The target was a nucleotidyltransferase from the Microgenomates group.

Target sequence: MTYVDRLTELKKALGRLKEAIPEVQNQLEKDGAIQRFEFVFELVWKTLKDYAEDRGRFDGASPKDAFRVAADLGLIDNPLIWFDFLKNRNEATHLYNEQKAEEIFLQIPDFIVSVENLISKISKA

Starting nanobody, numbered sequentially along the chain: QVQLQESGGGLVQAGGSLRLSCKASGITSRILLTTWYRQAPGKERELVALIKSDGTTYTVDSVKGRFTISRDNVQNTVYLEMNNLKPEDTAVYYCNALVRGKSPQYWGQGTQVTVSS

Predicted structure:
Amino acid sequence: MTYVDRLTELKKALGRLKEAIPEVQNQLEKDGAIQRFEFVFELVWKTLKDYAEDRGRFDGASPKDAFRVAADLGLIDNPLIWFDFLKNRNEATHLYNEQKAEEIFLQIPDFIVSVENLISKISKA
Amino acid sequence: QVQLQESGGGLVQAGGSLRLSCKASGITSRILLTTWYRQAPGKERELVALIKSDGTTYTVDSVKGRFTISRDNVQNTVYLEMNNLKPEDTAVYYCNALVRGKSPQYWGQGTQVTVSS
């Protein structure tokens, strides 16, 4: 799959996450938004992996490797923010903890802005 | 319960400036995040800028450098300073507060911004 094809999937998934966030009213909807966050996160780092591979710049195996290369390529400003998103994605598999779910949900708007800015930079590159 | 009141919208010529206000009342110590959204006719609501309780801000690239979000903790008011306005910025602007607890968010009623050429 080319990074362009994965970028198309990423835009669709981001759209679905963006639709959900304003509508969240209860814990069930919050959990659903967190699952959409997880899916978007996977598409982000895999898009970056595919982009970097196209340029001979990716020889890693992890999301952190993808974010470091993306920073080197000028696609993201600060990989540390993306490491925080990775931490939240890893913790999302434990949704039975209501406090953790709240912490993850709080960061989803930050994540949406960050992904939109990334997509803008990929599109201009 | 948190209540949000937007103000500061109006008609402005391209290149002009407006300052939107989102005044919060009620149990305001529970607000974790304040976000400005906008919705143009026939379009989906889109996130514009946000400010977290720790003062950290995020702004979408399409308005970065033109829009600035800030907060006055004494007056419980979040501002969106909009400069160099373009017709594309025409929309209803809504503020949203993400609140600690089981009912996570509250909306203002919106304020119209119209930018004429």
């Amino acid at each position: 799959m080319t990074y362009v094809d994965r970028l198309t999937e990423l835009k669709k998934a981001l759209g679905r996450l963006k639709e959900a966030i304003p509508e969240v009213q209860n814990q069930l909807e919050k959990d659903g938004a967190i699952q959409r966050f997880e899916f978007v996160f996977e598409l982000v780092w895999k898009t970056l992996k595919d982009y970097a591979e196209d340029r001979g710049r990716f020889d890693g195996a992890s999301p952190k490797d993808a974010f470091r290369v993306a920073a080197d390529l000028g696609l993201i400003d600060n990989p540390l923010i993306w490491f925080d998103f990775l931490k939240n994605r890893n913790e999302a598999t434990h949704l039975y903890n209501e406090q953790k779910a709240e912490e993850i949900f709080l960061q989803i708007p930050d994540f949406i802005v960050s992904v939109e800015n990334l997509i803008s930079k990929i599109s201009k590159a | 319960q948190v209540q949000l009141q937007e103000s500061g919208g109006g008609l402005v010529q391209a290149g002009g400036s407006l300052r939107l206000s989102c005044k919060a009342s009620g149990i305001t110590s529970r607000i974790l995040l304040t976000t400005w959204y906008r919705q143009a006719p026939g379009k989906e609501r889109e996130l514009v800028a946000l400010i977290k309780s720790d003062g950290t801000t995020y702004t979408v690239d399409s308005v970065k450098g033109r829009f600035t979000i800030s907060r006055d903790n004494v007056q419980n008011t979040v501002y969106l300073e909009m400069n160099n306005l373009k017709p594309e910025d025409t929309a209803v602007y809504y503020c949203n507060a993400l609140v600690r607890g089981k009912s996570p968010q509250y909306w203002g009623q919106g304020t119209q911004v119209t930018v004429s050429s």

All structures and effects on binding described here were computed, not measured.

## Variant 1

Changing the binder's Tyr58 to Trp, Leu98 to Trp and Arg100 to Tyr made predicted binding far weaker. In the starting design, Tyr58 in CDR2 lay against target Asp110 and Val113. In CDR3, Leu98 rested on target Phe105 and Leu106, and Arg100 grazed target Glu102. The variant had no reliable pose, so crowding by the larger rings was only a possibility. The starting design remained the parent.

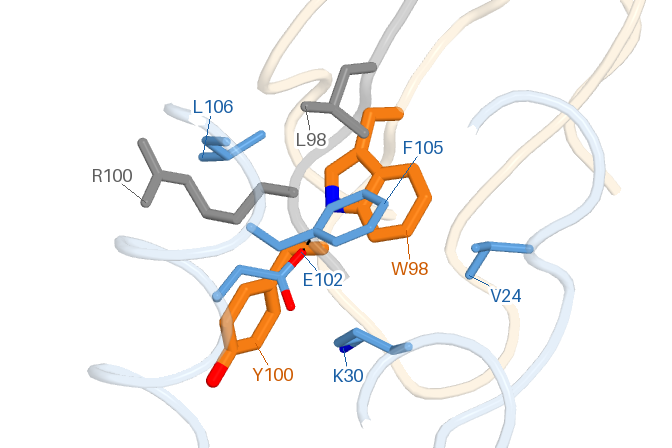
Leu98 to Trp and Arg100 to Tyr near target Glu102, Phe105 and Leu106, with old side chains gray, new ones orange and target residues blue. These views use one predicted model apiece and draw its polar contacts as dashes; the text follows the consensus of the predictions, so the two can differ.

## Variant 2

Predicted affinity rose with three CDR3 substitutions: Leu98 to Met, Gly101 to Asp and Ser103 to Gln. Met98 kept target Phe105 and Leu106 and also reached Pro109, plausibly because its unbranched chain extended farther along the hydrophobic surface. Asp101 lost glycine's backbone hydrogen bond to target Glu102, and Gln103, like serine, only brushed target Gln25. Binder Asp61 also lost a hydrogen bond to target Asn117. This variant became the parent.

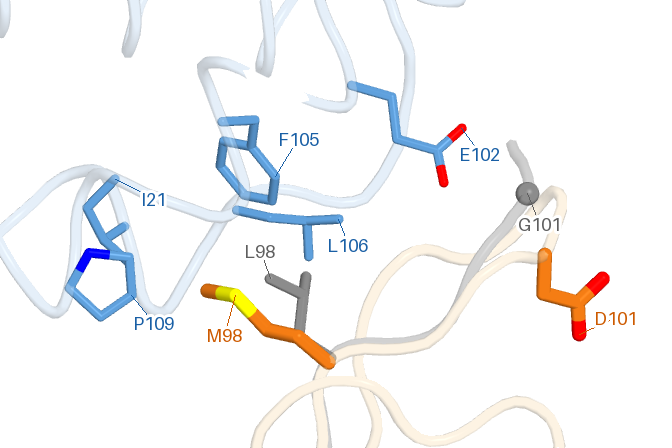
Leu98 to Met and Gly101 to Asp, with target Glu102, Phe105, Leu106 and Pro109.

## Variant 3

With Tyr58 to Trp and Arg100 to Tyr, predicted affinity fell sharply. The parent's Arg100 formed a salt bridge with target Glu102, which neutral tyrosine could not replace, and Tyr58 covered target Asp110 and Val113. Again no dependable pose emerged, so this pair was damaging even without Trp98.

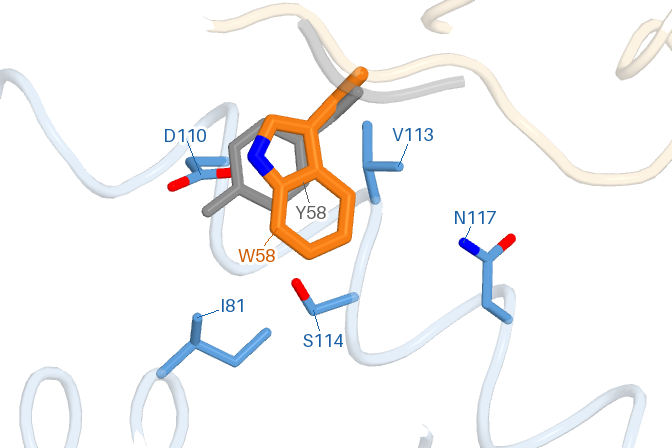
Tyr58 to Trp, with target Asp110, Val113 and Ser114.

## Variant 4

Leu32 to Phe in CDR1 and Lys52 to Met in CDR2 gave much weaker predicted binding. Leu32 had touched target Leu106, and Lys52 had formed a salt bridge with target Asp110. Methionine resembles lysine in shape but lacks the charge. That loss was a plausible cause, although the variant could not be placed with confidence.

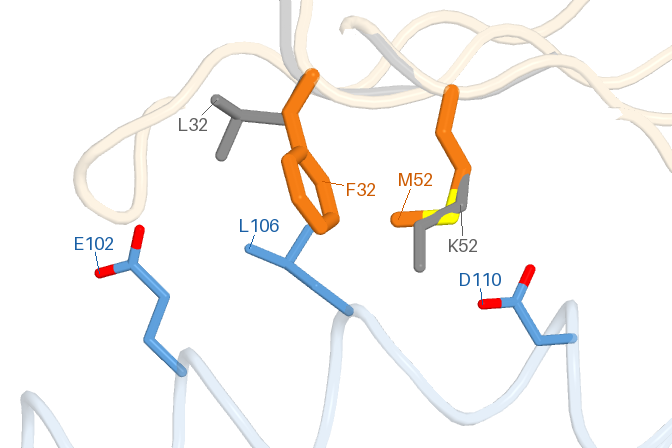
Leu32 to Phe and Lys52 to Met laid onto the parent's pose, with target Leu106 and Asp110.

## Variant 5

Leu50 to Val in CDR2 and Pro104 to Leu in CDR3 gave stronger predicted binding. Val50 preserved the contact with target Pro109. Pro104 had met target Val24, Gln25 and Lys30; Leu104 exchanged Val24 for Asn26 and added a backbone hydrogen bond to Gln25. Binder Gln105 also gained a backbone bond to that residue, and binder Asp61 recovered its bond to target Asn117. These bonds may have outweighed small packing losses elsewhere. This variant became the parent.

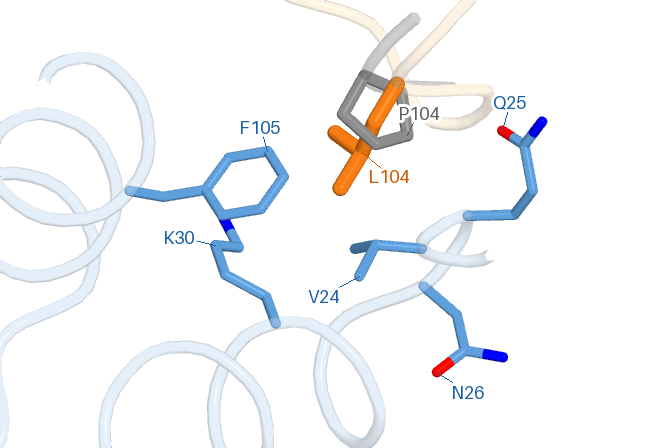
Pro104 to Leu, with target Val24, Gln25, Asn26 and Lys30.

## Variant 6

Predicted affinity dropped steeply after Leu104 to Asp and Gln105 to Tyr. Leu104 had nestled against target Gln25, Asn26 and Lys30, while Gln105 hydrogen-bonded to the backbone of target Ile21 and Val24. Aspartate offers little nonpolar surface, and a tyrosine ring cannot mimic an amide. Either might have unsettled CDR3, but there was no trustworthy pose to inspect.

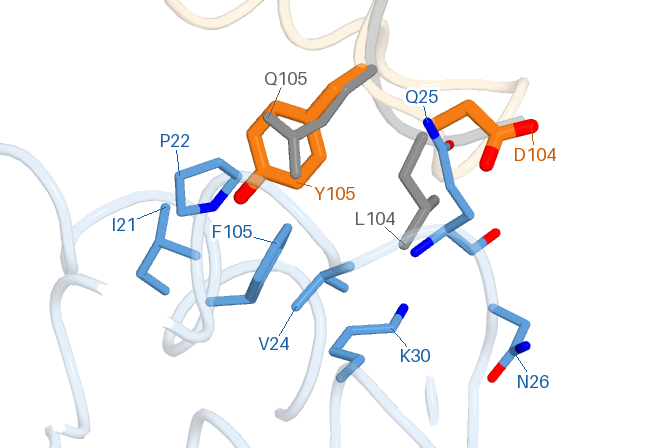
Leu104 to Asp and Gln105 to Tyr laid onto the parent's pose, with target Ile21, Val24, Gln25 and Lys30.

## Variant 7

Thr59 to Val in CDR2, together with Met98 to Leu, left predicted binding far weaker. Val59 lost threonine's backbone hydrogen bond to target Asn117 and only skimmed the surface. Leu98 retained target Phe105 and Leu106 but no longer reached Pro109. This supported the value of methionine's reach without isolating it.

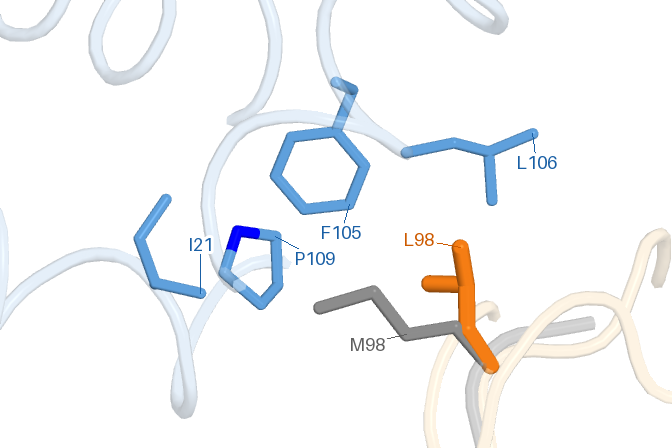
Met98 to Leu, with target Phe105, Leu106 and Pro109.

## Variant 8

Arg100 to Tyr and Gln103 to Tyr caused a large fall in predicted affinity, and no reliable pose was found. Gln103 had made only glancing contact with target Gln25, whereas Arg100 had paired with target Glu102. Suspicion therefore fell mainly on Tyr100, which had also appeared in variants 1 and 3.

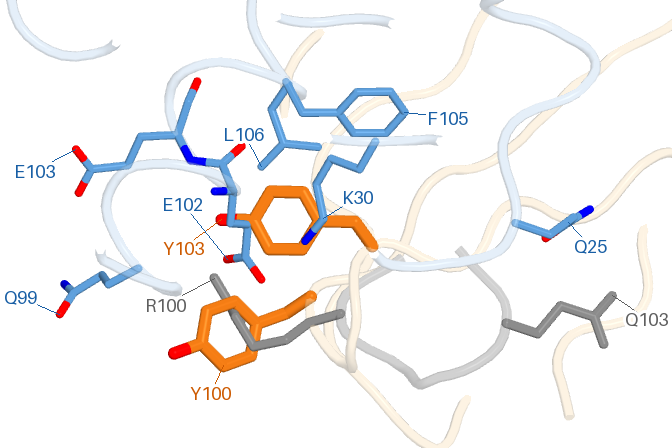
Arg100 to Tyr and Gln103 to Tyr laid onto the parent's pose, with target Gln25 and Glu102.

## Variant 9

Combining Leu32 to Phe, Leu33 to Met, Tyr58 to Leu and Arg100 to Thr made predicted binding much weaker. In CDR1, Phe32 and Met33 both kept target Leu106, and Met33 added Pro109, which binder Val50 lost. Leu58 still covered target Asp110 and Val113. With packing largely preserved, the likeliest cost was that short, neutral Thr100 gave up the salt bridge to target Glu102.

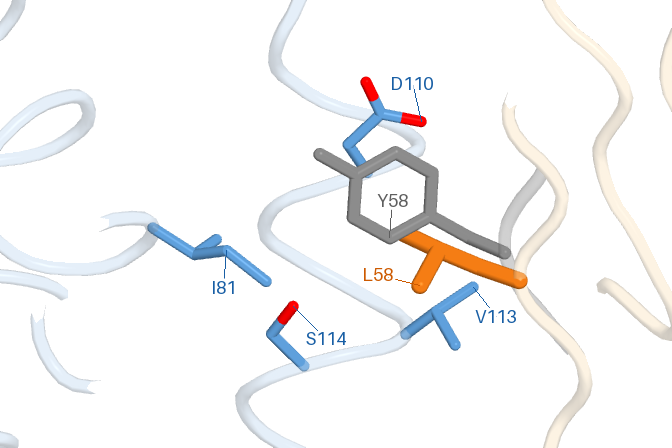
Tyr58 to Leu, with target Asp110 and Val113.

## Variant 10

Predicted affinity fell with Val50 to Pro, Thr59 to Ala and Arg100 to Glu. Pro50 extended its contacts from target Pro109 to Asp110 and Val113, and Ala59 kept the backbone bond to target Asn117. Glu100, however, replaced the salt bridge with a like charge near target Glu102, which probably hurt. Binder Met98 also lost target Pro109, and binder Leu104 lost its bond to target Gln25.

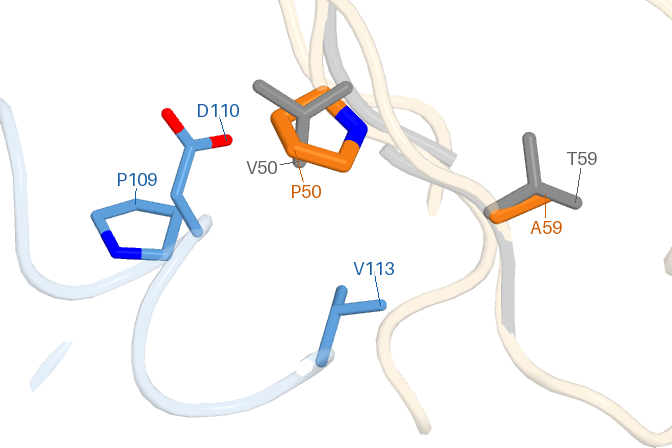
Val50 to Pro and Thr59 to Ala, with target Pro109, Asp110 and Val113.

## Variant 11

Tyr58 to Pro, Thr59 to Arg, Lys102 to Arg and Leu104 to Gly together weakened predicted binding greatly. Pro58 lost target Val113, and Gly104, having no side chain, made no steady contact with the target's Gln25 loop. Arg59 kept the backbone bond to target Asn117, while Arg102 in CDR3 lost only a marginal contact. Stripping side-chain surface from two separate patches was the probable cost.

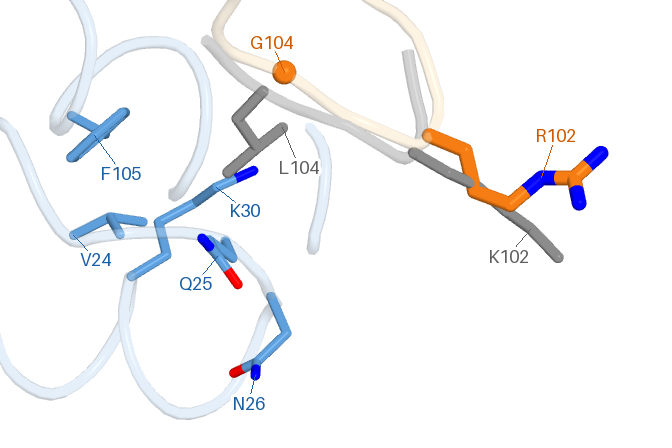
Leu104 to Gly and Lys102 to Arg, with target Gln25, Asn26 and Lys30.

## Variant 12

Predicted binding was weaker with Tyr58 to Arg and Arg100 to Thr. Arg58 retained tyrosine's packing and added a salt bridge to target Asp110 and a hydrogen bond to target Ser114. Thr100, though, left target Glu102, and binder residues 104 and 105 lost their backbone bonds to target Gln25. The losses in CDR3 may have masked a useful substitution in CDR2.

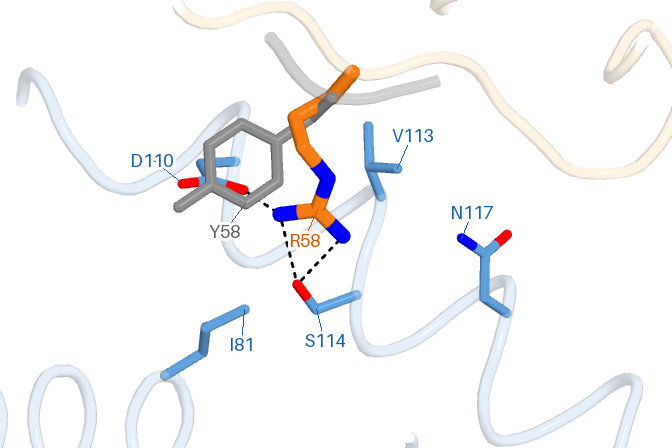
Tyr58 to Arg, with target Asp110, Val113 and Ser114.

## Variant 13

Thr59 to Asn and Gln105 to Asn lowered predicted affinity substantially. Asn59 no longer bonded to target Asn117, and binder Met98 slipped off target Pro109. Yet the shorter Asn105 kept glutamine's bonds to target Ile21, Val24 and Gln25, and also touched Pro22. The contacts did not fully explain so large a fall.

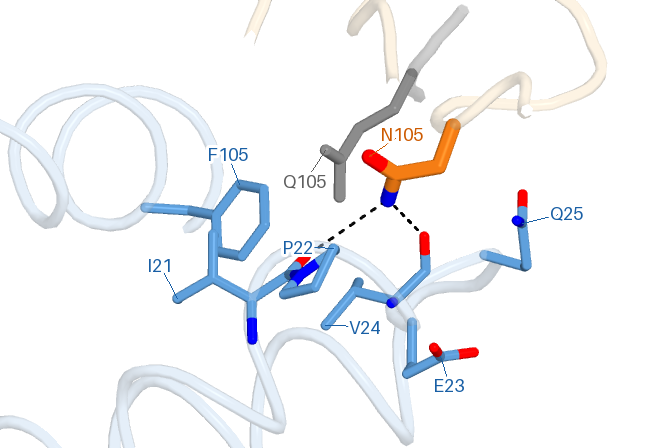
Gln105 to Asn, with target Ile21, Pro22, Val24 and Gln25.

## Variant 14

Predicted affinity was essentially unchanged by Thr35 to Ile in CDR1 and Lys102 to Ala. Ile35 reached target Pro109, which threonine had not, and Ala102 grazed target Gln25 much as lysine had. The extra contact brought no evident net benefit, so variant 5 remained the parent.

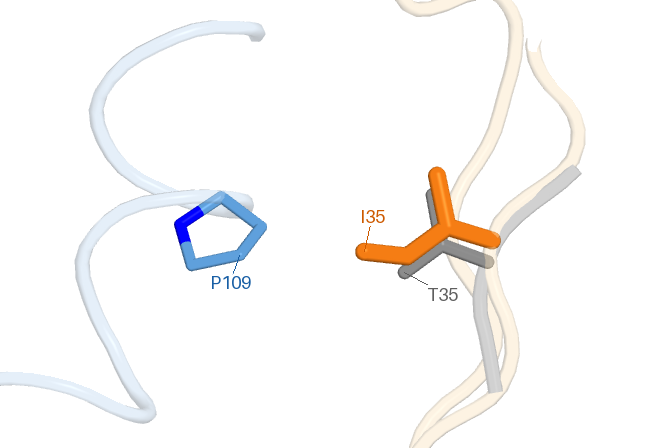
Thr35 to Ile, with target Pro109.

## Variant 15

Thr59 to Asn with Gln103 to Val gave weaker predicted binding. This time Asn59 retained the backbone bond to target Asn117, so asparagine did not inevitably break it. Val103, like glutamine, hardly met target Gln25. Binder Leu104 lost its bond to that residue, perhaps because the branched valine altered the loop.

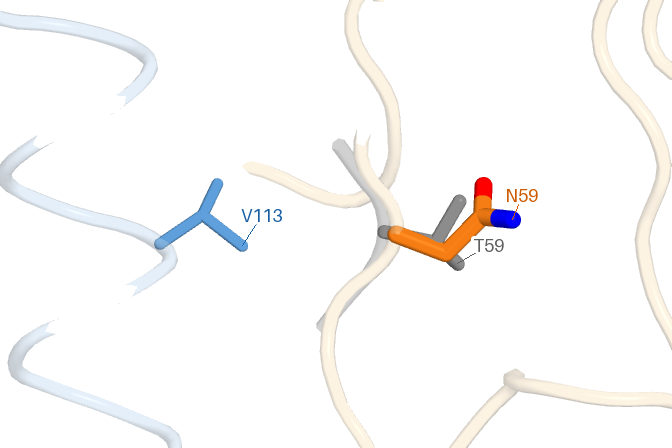
Thr59 to Asn, with target Val113.

## Variant 16

Thr35 to Leu, Tyr58 to Arg, Thr59 to Gly and Leu104 to Pro raised predicted affinity. Leu35 gained target Pro109 as binder Val50 drew away from it, and Gly59 preserved the backbone bond to target Asn117. Pro104 returned to target Val24 and Gln25. The backbone bonds to Gln25 were lost, but binder Gln105 gained a bond to target Pro22. Arg58 again engaged target Asp110 and Ser114, now with binder Arg100 intact, making it a plausible contributor. This variant became the parent.

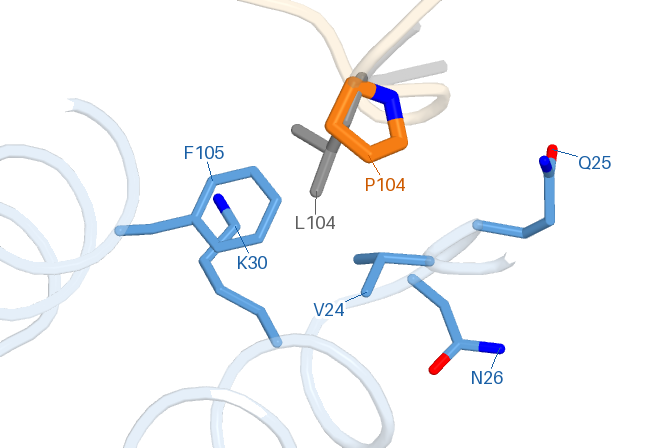
Leu104 to Pro, with target Val24, Gln25, Asn26 and Lys30.

## Variant 17

After Leu32 to Gln, Arg58 to Leu and Pro104 to Arg, predicted affinity fell. Gln32 still touched target Leu106, but set a polar amide against it. Leu58 kept the packing while forfeiting the salt bridge to target Asp110 and the bond to Ser114. Arg104 left target Val24 and only brushed Gln25. Each substitution could have contributed.

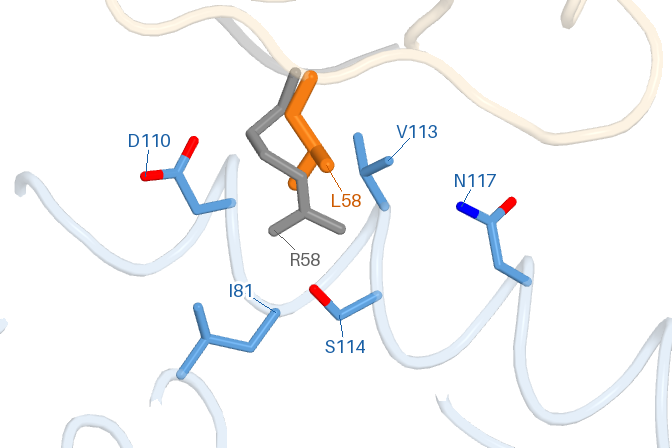
Arg58 to Leu, with target Asp110, Val113 and Ser114.

## Variant 18

Leu32 to Met and Val50 to Ile strengthened predicted binding. Met32 maintained the contact with target Leu106. Val50 had only skimmed target Pro109 and Val113, whereas Ile50 sat against both, suggesting that its extra carbon filled a gap. Binder Arg100 also gained target Leu106, and binder Pro104 gained target Lys30. These substitutions were kept.

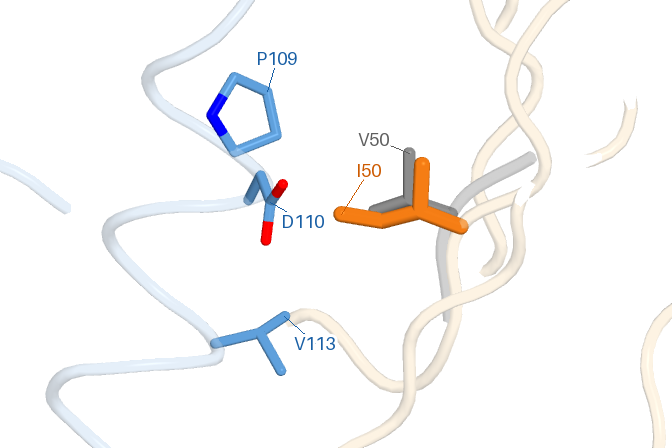
Val50 to Ile, with target Pro109, Asp110 and Val113.

## What the predictions favored

Variant 18 was the best design, with a confidently modelled interface and far stronger predicted binding than the starting nanobody.

Final sequence: QVQLQESGGGLVQAGGSLRLSCKASGITSRIMLTLWYRQAPGKERELVAIIKSDGTTRGVDSVKGRFTISRDNVQNTVYLEMNNLKPEDTAVYYCNAMVRDKQPQYWGQGTQVTVSS

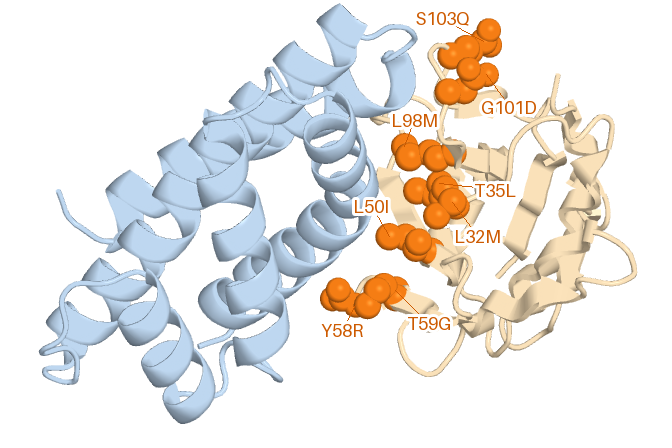
The final complex, with the target pale blue, the binder pale orange and side chains that differ from the start as orange spheres.

The predictions favored aliphatic side chains over the target's helical patch of Phe105, Leu106, Pro109 and Val113. The binder supplied Met32, Leu33, Leu35, Ile50, Met98 and framework Leu47. Beside this patch they favored positive charge, with binder Lys52 and Arg58 at target Asp110 and binder Arg100 near target Glu102. Every variant replacing Arg100 had weaker predicted binding, although its final contacts were packing rather than a salt bridge.

At one edge, the target's stretch from Ile21 to Gln25 suited proline or leucine at binder position 104, with hydrogen bonds to its backbone from binder Gln105 and Trp107. At the other, target Asn117 was held by binder Asp61 and the backbone of Gly59.

Since substitutions always came in groups, these preferences remained inferences. The predictions argued against removing the positive charges at binder positions 52 and 100, and against tryptophan or proline at 58, tyrosine at 100, and glycine or a charged residue at 104.